# Interface replacements in an antibody Fv against the LktB peptidase C39 domain

Target, the peptidase C39 domain of the Mannheimia haemolytica leukotoxin translocation ATP-binding protein LktB: MEANHQRNDLGLVALTMLAQYHNISLNPEEIKHKFDLDGKGLSLTSWLLAAKSLALKAKHIKKEISRLHLVNLPALVWQDNGKHFLLVKVDTDNNRYLTYNLEQDAPQILSQDEFEACYQGQLILV

Starting Fv: VH: QVQLVQSGAEVKKPGASVKVSCKASGYTFLGKFMNWVRQAPGQGLEWMGEIFPYFNITYYDEKFQGRVTMTRDTSISTAYMELSRLRSDDTAVYYCARGTQRAGEGFDYWGQGTTVTVSS VL: DIQMTQSPSFLSASVGDRVTITCRASQSNYLGLAWYQQKPEKAPKRLIYKASTLHSGVPSRFSGSGSGTEFTLTISSLQPEDFATYYCQQSGLTTYTFGQGTKLEIK

Folding the sequences together gives this model.
Amino acid sequence: MEANHQRNDLGLVALTMLAQYHNISLNPEEIKHKFDLDGKGLSLTSWLLAAKSLALKAKHIKKEISRLHLVNLPALVWQDNGKHFLLVKVDTDNNRYLTYNLEQDAPQILSQDEFEACYQGQLILV
Amino acid sequence: QVQLVQSGAEVKKPGASVKVSCKASGYTFLGKFMNWVRQAPGQGLEWMGEIFPYFNITYYDEKFQGRVTMTRDTSISTAYMELSRLRSDDTAVYYCARGTQRAGEGFDYWGQGTTVTVSS
Amino acid sequence: DIQMTQSPSFLSASVGDRVTITCRASQSNYLGLAWYQQKPEKAPKRLIYKASTLHSGVPSRFSGSGSGTEFTLTISSLQPEDFATYYCQQSGLTTYTFGQGTKLEIK
């Protein structure tokens, strides 16, 4: 029962994975209790505050698809609908993107049309 | 000062397995792909596969699918390549090589190579 | 499944010569090509990536060009240390293919 609730907050899943990338352990329930103010998952503001509380240097940016080759990866692709995913590798010359799907816990290769359909121009860099 | 330092030479009999290590330093190990490339005596370079250490994402060349396993130990920044059911034509120098998060960039740093000899 | 074919397989040249090595891909790949130099008993060293960008520290006499299916490596004035084997590599999102190599020997 409680594992299903944690899986519904992809922001929290992403924070846990990115913290591990930077050798920081976290307690997901403690983060949820402190920063998930309405019980509907971390907002962008709450996510950034949670990252700061862990001493993670996180930066929210907006970046056009054509400039993604300039971004230090992996990065969190932030989506207003909460279906966040990680961007792992880019081939901007051939318009293909290696992503990590947080819901399926698996890598995916997205075409230009697939990536454009979900990318809203928002990234969190850690 | 990116460095990739590989384990020493190995002599194996047909049917055995070999596991070659590649210890990385001078960069964030989890943030870059690690690739394995082999070169038989007098022959060209042959890509075997890659791993992204953070997510344990692997992609293998079709020729080695089913015989090769690429792993890592993130606590010691070390990648591993294991090749099973060895044959005499697996005799080669095996290299680790670092990739980037951008297609088209190839492999910017290489290990010194590990000679694996398979003979009866 | 991209095949890479280098030409020539062997090249004999003198110090000071201009040499060109060609790499042909079986499928179009926009700028997804790298070039490597390998000396005997040494690991390969990347010279060029994205078809034409020099790796840091590579002498400016090396240059790369091309796109799509045909790519070239040019050495404008051959030096004694340039005698080696050269490889092209198609470098994609998750797959990589080397050409068979070009051995450059002293005349």

The site comprised target strand residues between L86 and I109, the D93/N94 loop, a helix bearing M17, L18 and Y21, and the L68–P74 segment. Numbering was sequential along each chain. All structures and outcomes came from computational prediction, and no affinity was measured. Each mutant was made from and compared with the current lead, initially the starting Fv.

## Heavy-chain Y54W with light-chain Y30W and T94K

Our model suggested that heavy-chain Y54W with light-chain Y30W and T94K hindered recognition of the target. Heavy-chain W54 reached target P74 and V126 but lost tyrosine's hydrogen bond to the target L18 backbone. Light-chain W30 kept its backbone bond to target N94, and light-chain K94 met target I109, possibly an unfavorable place for a charge. The starting Fv remained the current lead.

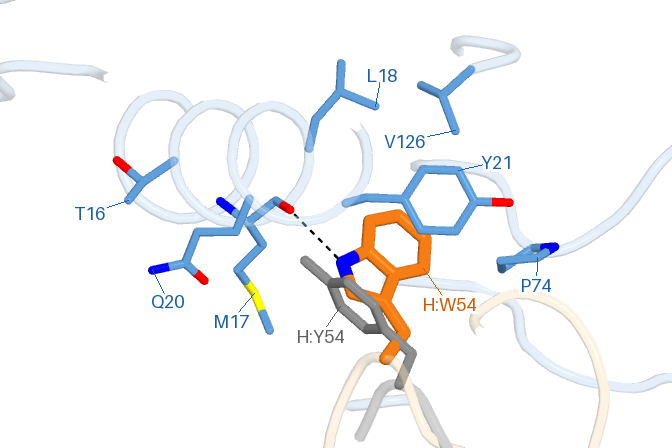
Heavy-chain Y54W near target M17, L18, Y21 and P74, with the old side chain gray, the new one orange and target residues blue. Dashes in these pictures mark polar contacts in a single prediction; the text counts only contacts that most of the models share.

## Heavy-chain F52Y and R102Y with light-chain L31R

Introducing heavy-chain F52Y and R102Y with light-chain L31R raised the predicted affinity. Where arginine had touched only target H69, heavy-chain Y102 also covered target L73 and V90 and hydrogen-bonded to the V71 backbone, suggesting that a ring suited this partly nonpolar patch. Light-chain R31 added a salt bridge to target D93, while heavy-chain Y52 lost target P74. This triple mutant became the current lead.

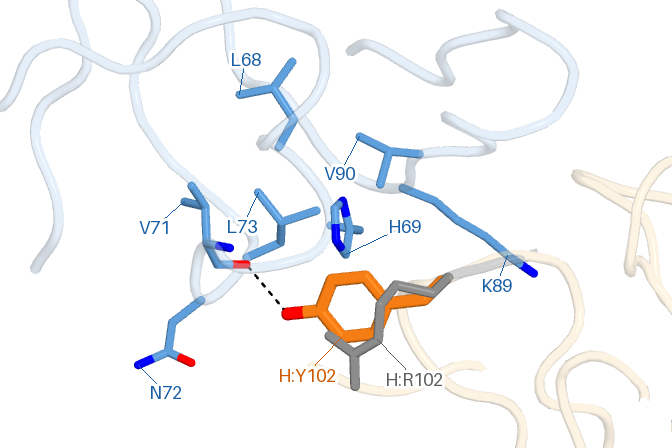
Heavy-chain R102Y beside target H69, V71, L73 and V90.

## Heavy-chain Y52F and Y54F with light-chain L93I

Upon heavy-chain Y52F and Y54F with light-chain L93I, the complex was predicted to form about as readily. Heavy-chain F52 regained target P74, and heavy-chain F54 gave up a hydrogen bond to target M17 while exchanging Q20 for Y21 as a neighbor. Light-chain I93 kept all of leucine's partners. The current lead was retained.

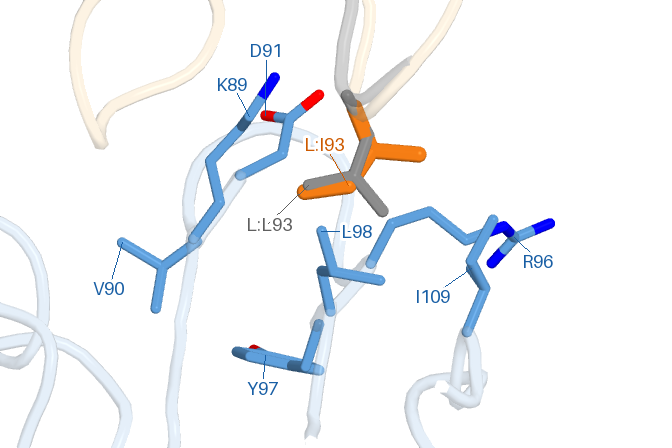
Light-chain L93I among target K89, R96, L98 and I109.

## Heavy-chain Y52T and Q101M

Our model suggested that heavy-chain Y52T and Q101M hindered recognition. The small threonine only grazed target V88, on which the ring had rested. Methionine still lay against target L73 but, lacking an amide, lost the hydrogen bond to the V88 backbone. Both replacements thus seemed to loosen the hold on one target residue, and neither was kept.

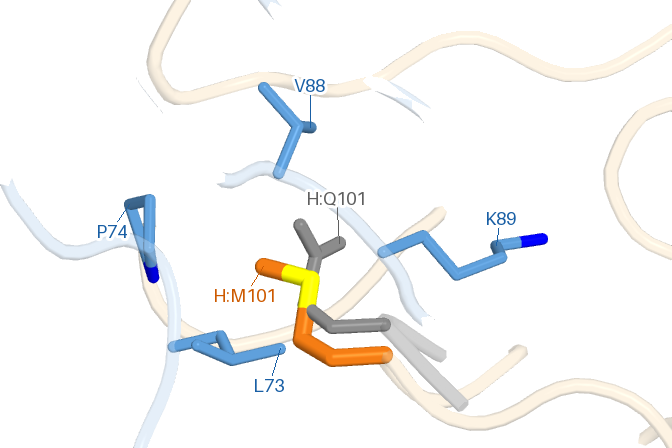
Heavy-chain Q101M near target L73, P74, V88 and K89.

## Heavy-chain Y52F with light-chain R31L and L93I

Introducing heavy-chain Y52F with light-chain R31L and L93I lowered the computed affinity. Heavy-chain F52 added target P74 and light-chain I93 added target D91, but light-chain L31 could not maintain the salt bridge to target D93. That loss may have mattered in this combination, although it was not isolated. The mutant was set aside.

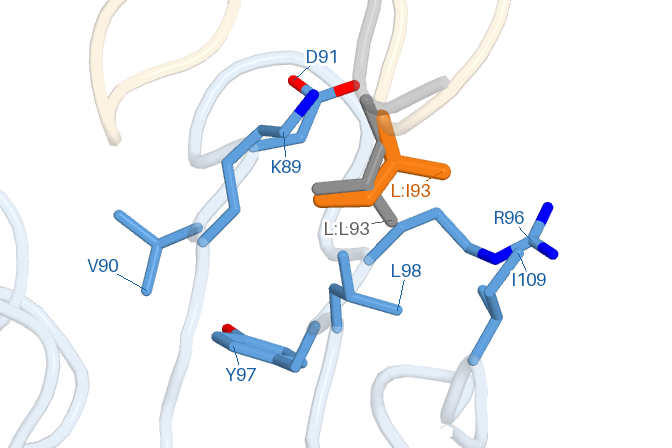
Light-chain L93I beside target K89, D91, Y97 and L98.

## Heavy-chain Y52F with light-chain N29V and R31L

Upon heavy-chain Y52F with light-chain N29V and R31L, the modelled complex formed about as readily. Heavy-chain F52 again reached target P74, while the light chain lost both a hydrogen bond to target N94 and arginine's salt bridge to target D93. Losing that bridge therefore seemed insufficient to explain the preceding mutant. The current lead stood.

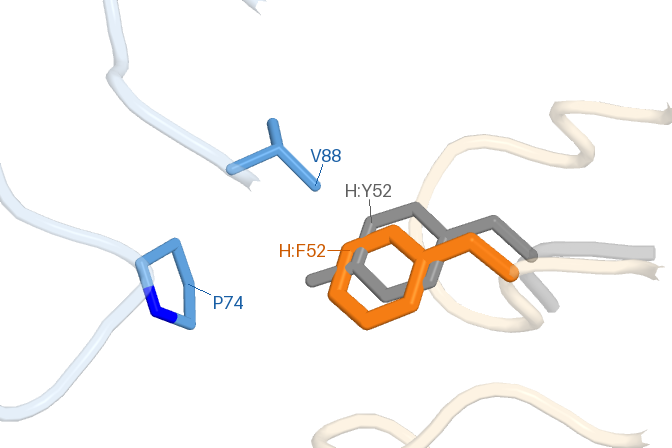
Heavy-chain Y52F next to target P74 and V88.

## Light-chain K50N and Y96D

Our model suggested that light-chain K50N and Y96D had little effect on recognition. Lysine's salt bridge to target D93 and tyrosine's hydrogen bond to target K89 both disappeared, and neither new residue made a lasting contact. A new bond from the light-chain G92 backbone to target K89 may have compensated. Neither replacement was carried forward.

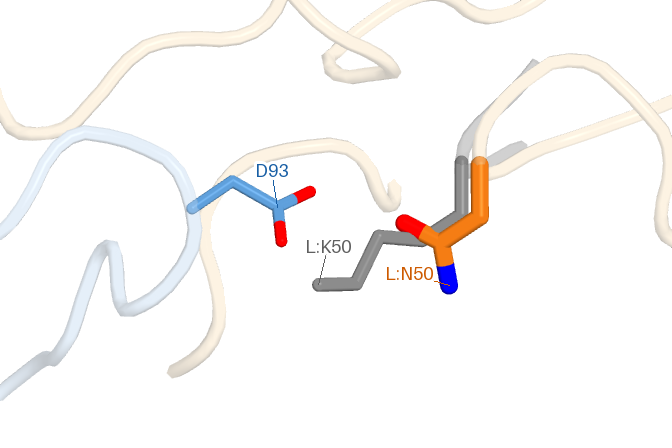
Light-chain K50N with target D93.

## Heavy-chain A103F with light-chain T94I

Introducing heavy-chain A103F with light-chain T94I sharply lowered the predicted affinity. Heavy-chain F103 retained alanine's contacts with target V90 and D91, and light-chain I94 settled against target L98 and I109. However, heavy-chain Y102 lost its packing against target H69 and V90, perhaps displaced by the bulky ring next to it. The pair was discarded.

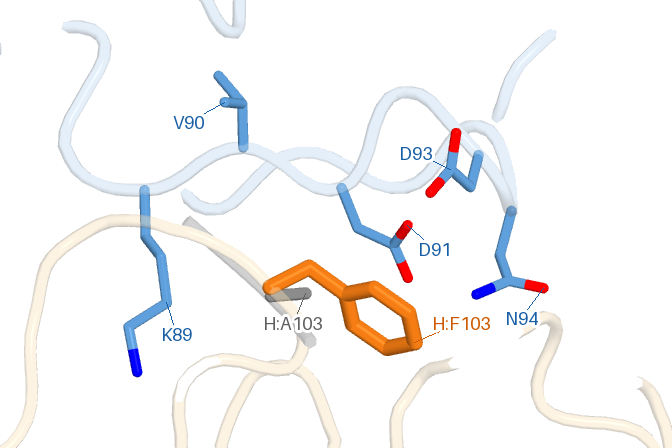
Heavy-chain A103F near target V90, D91 and D93.

## Heavy-chain F33L and Q101E with light-chain Y96I

Upon heavy-chain F33L and Q101E with light-chain Y96I, the complex was predicted to form less readily. Heavy-chain L33 kept target K89 but no longer spanned V88 and L98. Heavy-chain E101 lost the bond to the target V88 backbone, plausibly because a carboxylate has no hydrogen to donate. Light-chain I96 also lost tyrosine's bond to target K89. The current lead was unchanged.

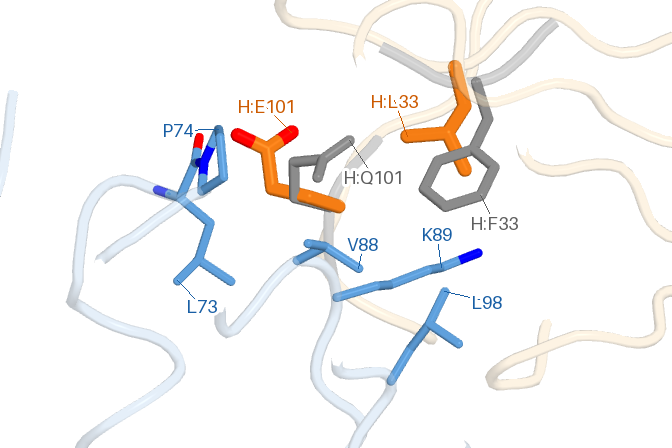
Heavy-chain Q101E and F33L among target L73, V88, K89 and L98.

## Heavy-chain Y54F and Q101N

Our model suggested that heavy-chain Y54F and Q101N enhanced recognition. Phenylalanine lay against target M17 and Y21 without tyrosine's hydrogen bond. Asparagine preserved glutamine's contacts with target L73, V88 and V90, and heavy-chain Y102 gained a bond to the target L73 backbone. The shorter amide may have seated the loop better. Both replacements entered the current lead.

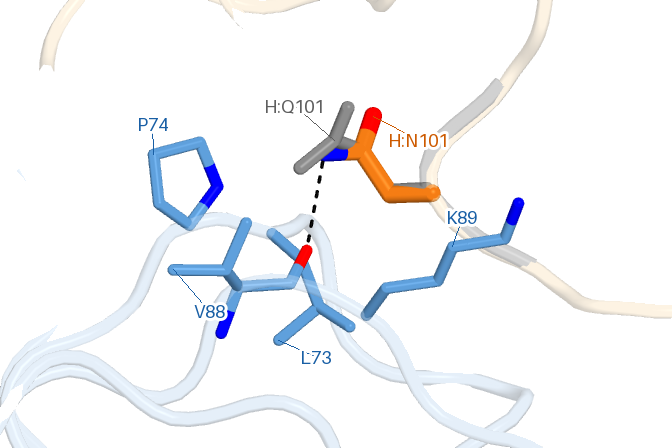
Heavy-chain Q101N beside target L73, P74, V88 and K89.

## Heavy-chain N101W and Y102D

Introducing heavy-chain N101W and Y102D lowered the expected affinity. Tryptophan bonded to the backbone of target V71 instead of V88. Aspartate touched only target H69, giving up tyrosine's packing on L73 and V90 and both its hydrogen bonds. The missing amide, the negative charge near nonpolar residues, or both could have been responsible. Neither replacement was kept.

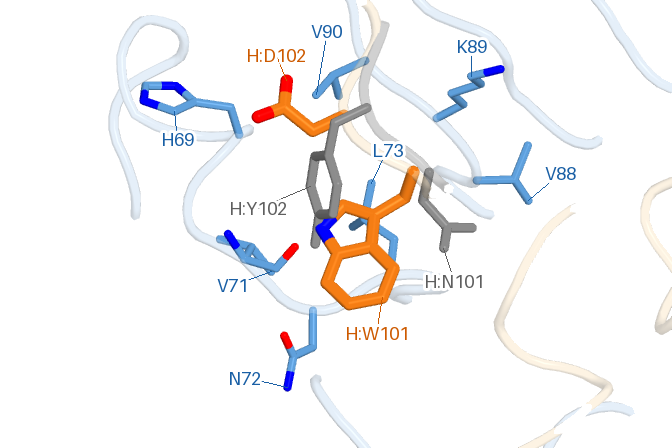
Heavy-chain N101W and Y102D near target H69, V71, L73 and V88.

## Heavy-chain T28R with light-chain R31Y

Upon heavy-chain T28R with light-chain R31Y, the modelled complex formed about as readily. Heavy-chain R28 stayed on target Y21 and added a bond to its backbone, while light-chain Y31 touched target D93 without a salt bridge. These changes either offset each other or mattered little, and the current lead was retained.

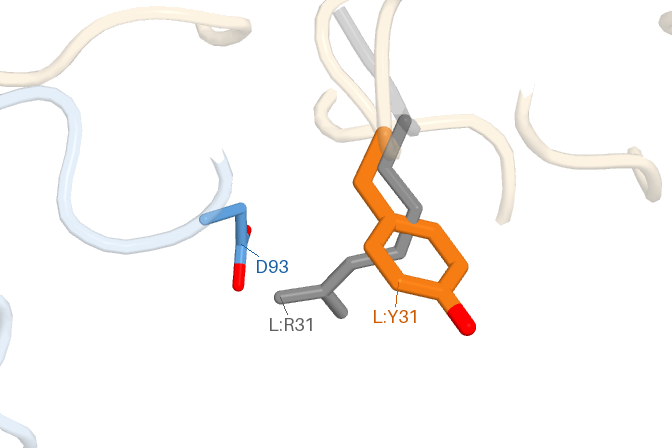
Light-chain R31Y next to target D93.

## Heavy-chain Y102H with light-chain R31S

Our model suggested that heavy-chain Y102H with light-chain R31S left recognition essentially unaffected. Histidine lost target L73 but kept H69, V90 and the bond to V71, apparently filling much of tyrosine's role. Serine exchanged the salt bridge with target D93 for a hydrogen bond to D91. The mutant was not adopted.

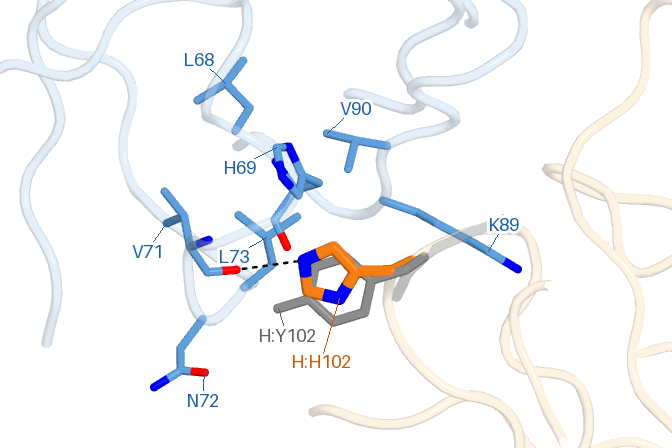
Heavy-chain Y102H among target H69, V71, L73 and V90.

## Heavy-chain F54L and Y102R with light-chain N29I

Introducing heavy-chain F54L and Y102R with light-chain N29I kept the predicted affinity about level. Leucine only brushed target M17 and Y21, arginine retained just target H69, and isoleucine lost the bond to target N94. Despite gains elsewhere, including heavy-chain F55 against target M17, the contacts did not readily explain this tolerance. The current lead stood.

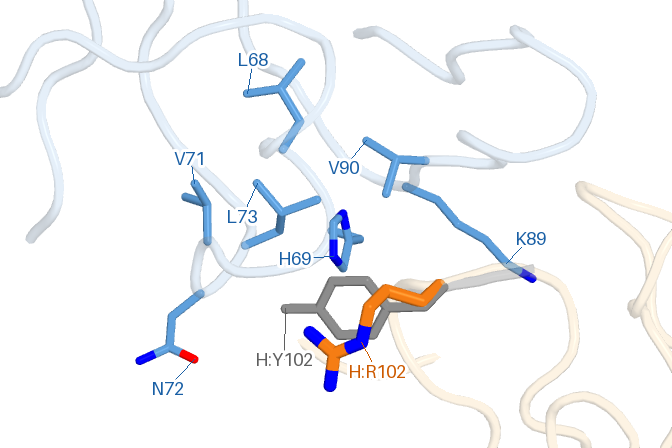
Heavy-chain Y102R near target H69, V71, L73 and V90.

## Heavy-chain F54L and N101Q

Upon heavy-chain F54L and N101Q, the complex was predicted to form less readily. Leucine kept target Y21 but lost M17. Glutamine reproduced asparagine's contacts, yet heavy-chain Y102 lost its bond to target L73. Because F54L had been tolerated in the preceding mutant, the longer amide was a plausible cause, though the accompanying replacements differed. The pair was dropped.

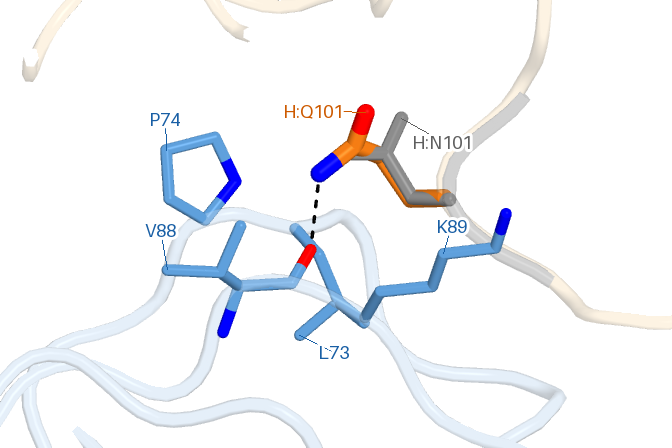
Heavy-chain N101Q beside target L73, P74, V88 and K89.

## Heavy-chain F55L with light-chain G32L

Our model suggested that heavy-chain F55L with light-chain G32L slightly enhanced recognition. Heavy-chain L55 kept target L86 and Y100 but released V88, while heavy-chain F54 gained target L18 and P74, perhaps given room by its smaller neighbor. Light-chain L32 reached target D93, where glycine had made no persistent contact. This mutant became the current lead.

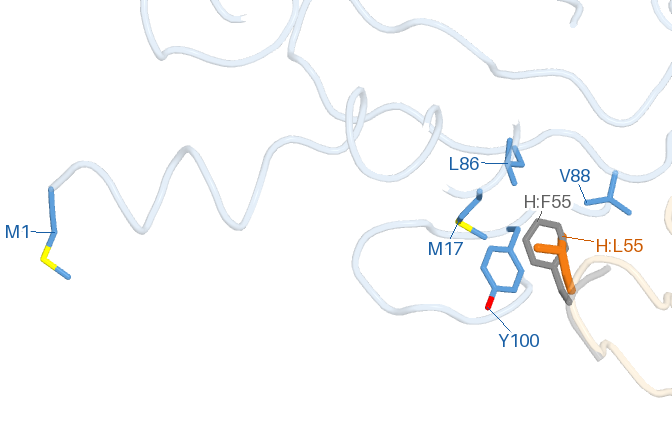
Heavy-chain F55L among target M17, L86, V88 and Y100.

## Heavy-chain F33V and F54P

Introducing heavy-chain F33V and F54P greatly lowered the computed affinity. Valine fell short of target V88, K89 and L98. Proline held target Y21 but abandoned M17, L18, P74 and L86. Removing both rings probably left much of the hydrophobic surface poorly covered, and proline may also have strained the loop. The current lead was retained.

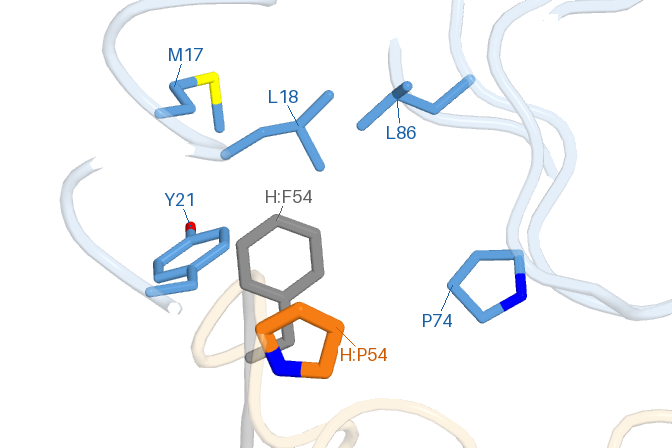
Heavy-chain F54P near target M17, L18, Y21, P74 and L86.

## Heavy-chain Y102H and A103S

Upon heavy-chain Y102H and A103S, the modelled complex formed about as readily. Histidine kept target H69 and the bond to V71 but lost L73 and V90. Serine preserved alanine's backbone pairing with target V90 and its contact with D91, consistent with room for a small side chain. Neither replacement was carried forward.

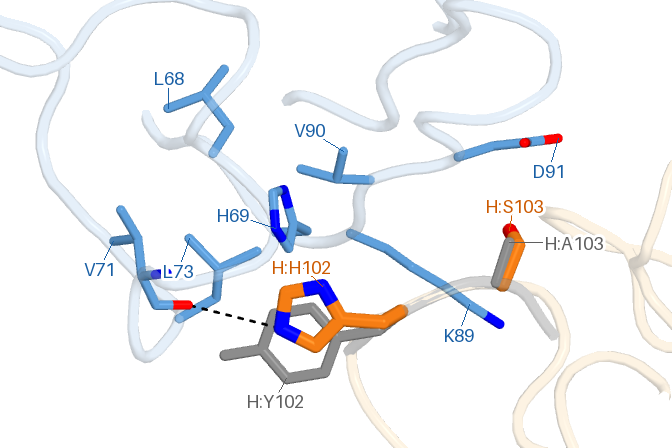
Heavy-chain Y102H and A103S beside target H69, V71, V90 and D91.

## Final design and the preferences of the site

The best design overall combined heavy-chain F52Y, Y54F, F55L, Q101N and R102Y with light-chain L31R and G32L. Its interface was confidently modelled, and it was predicted to bind far better than the starting Fv.

Final Fv: VH: QVQLVQSGAEVKKPGASVKVSCKASGYTFLGKFMNWVRQAPGQGLEWMGEIYPFLNITYYDEKFQGRVTMTRDTSISTAYMELSRLRSDDTAVYYCARGTNYAGEGFDYWGQGTTVTVSS VL: DIQMTQSPSFLSASVGDRVTITCRASQSNYRLLAWYQQKPEKAPKRLIYKASTLHSGVPSRFSGSGSGTEFTLTISSLQPEDFATYYCQQSGLTTYTFGQGTKLEIK

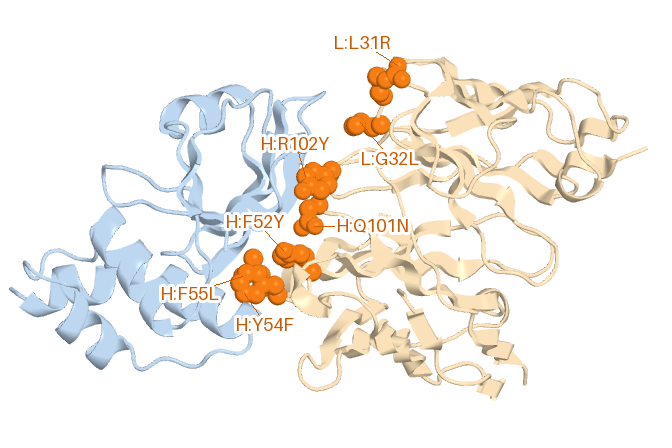
The whole final complex, with the target pale blue, the binder pale orange and side chains that differ from the start as orange spheres.

Every mutant carried several replacements, so preferences at single positions remained inferences. The predictions favored hydrophobic coverage by heavy-chain F33 over target V88, K89 and L98, an aromatic residue at heavy-chain 52 against target V88, and heavy-chain F54 and L55 across the target M17–Y21 helix and L86.

They also favored backbone hydrogen bonding along the target V88–V90 strand. This came with a short amide at heavy-chain 101, a small residue at heavy-chain 103 and a branched aliphatic residue at light-chain 93, which also covered target L98 and I109. Tyrosine at heavy-chain 102 filled the adjoining patch, although histidine and arginine were tolerated. Individual light-chain salt bridges to target D93 appeared dispensable.

The predictions disfavored combinations that shrank heavy-chain 33 or 52 to a nonaromatic residue, or that placed proline or tryptophan at heavy-chain 54, a side chain without an amide at 101, aspartate at 102 or a bulky ring at 103. Both mutants that enlarged light-chain T94 also fared worse.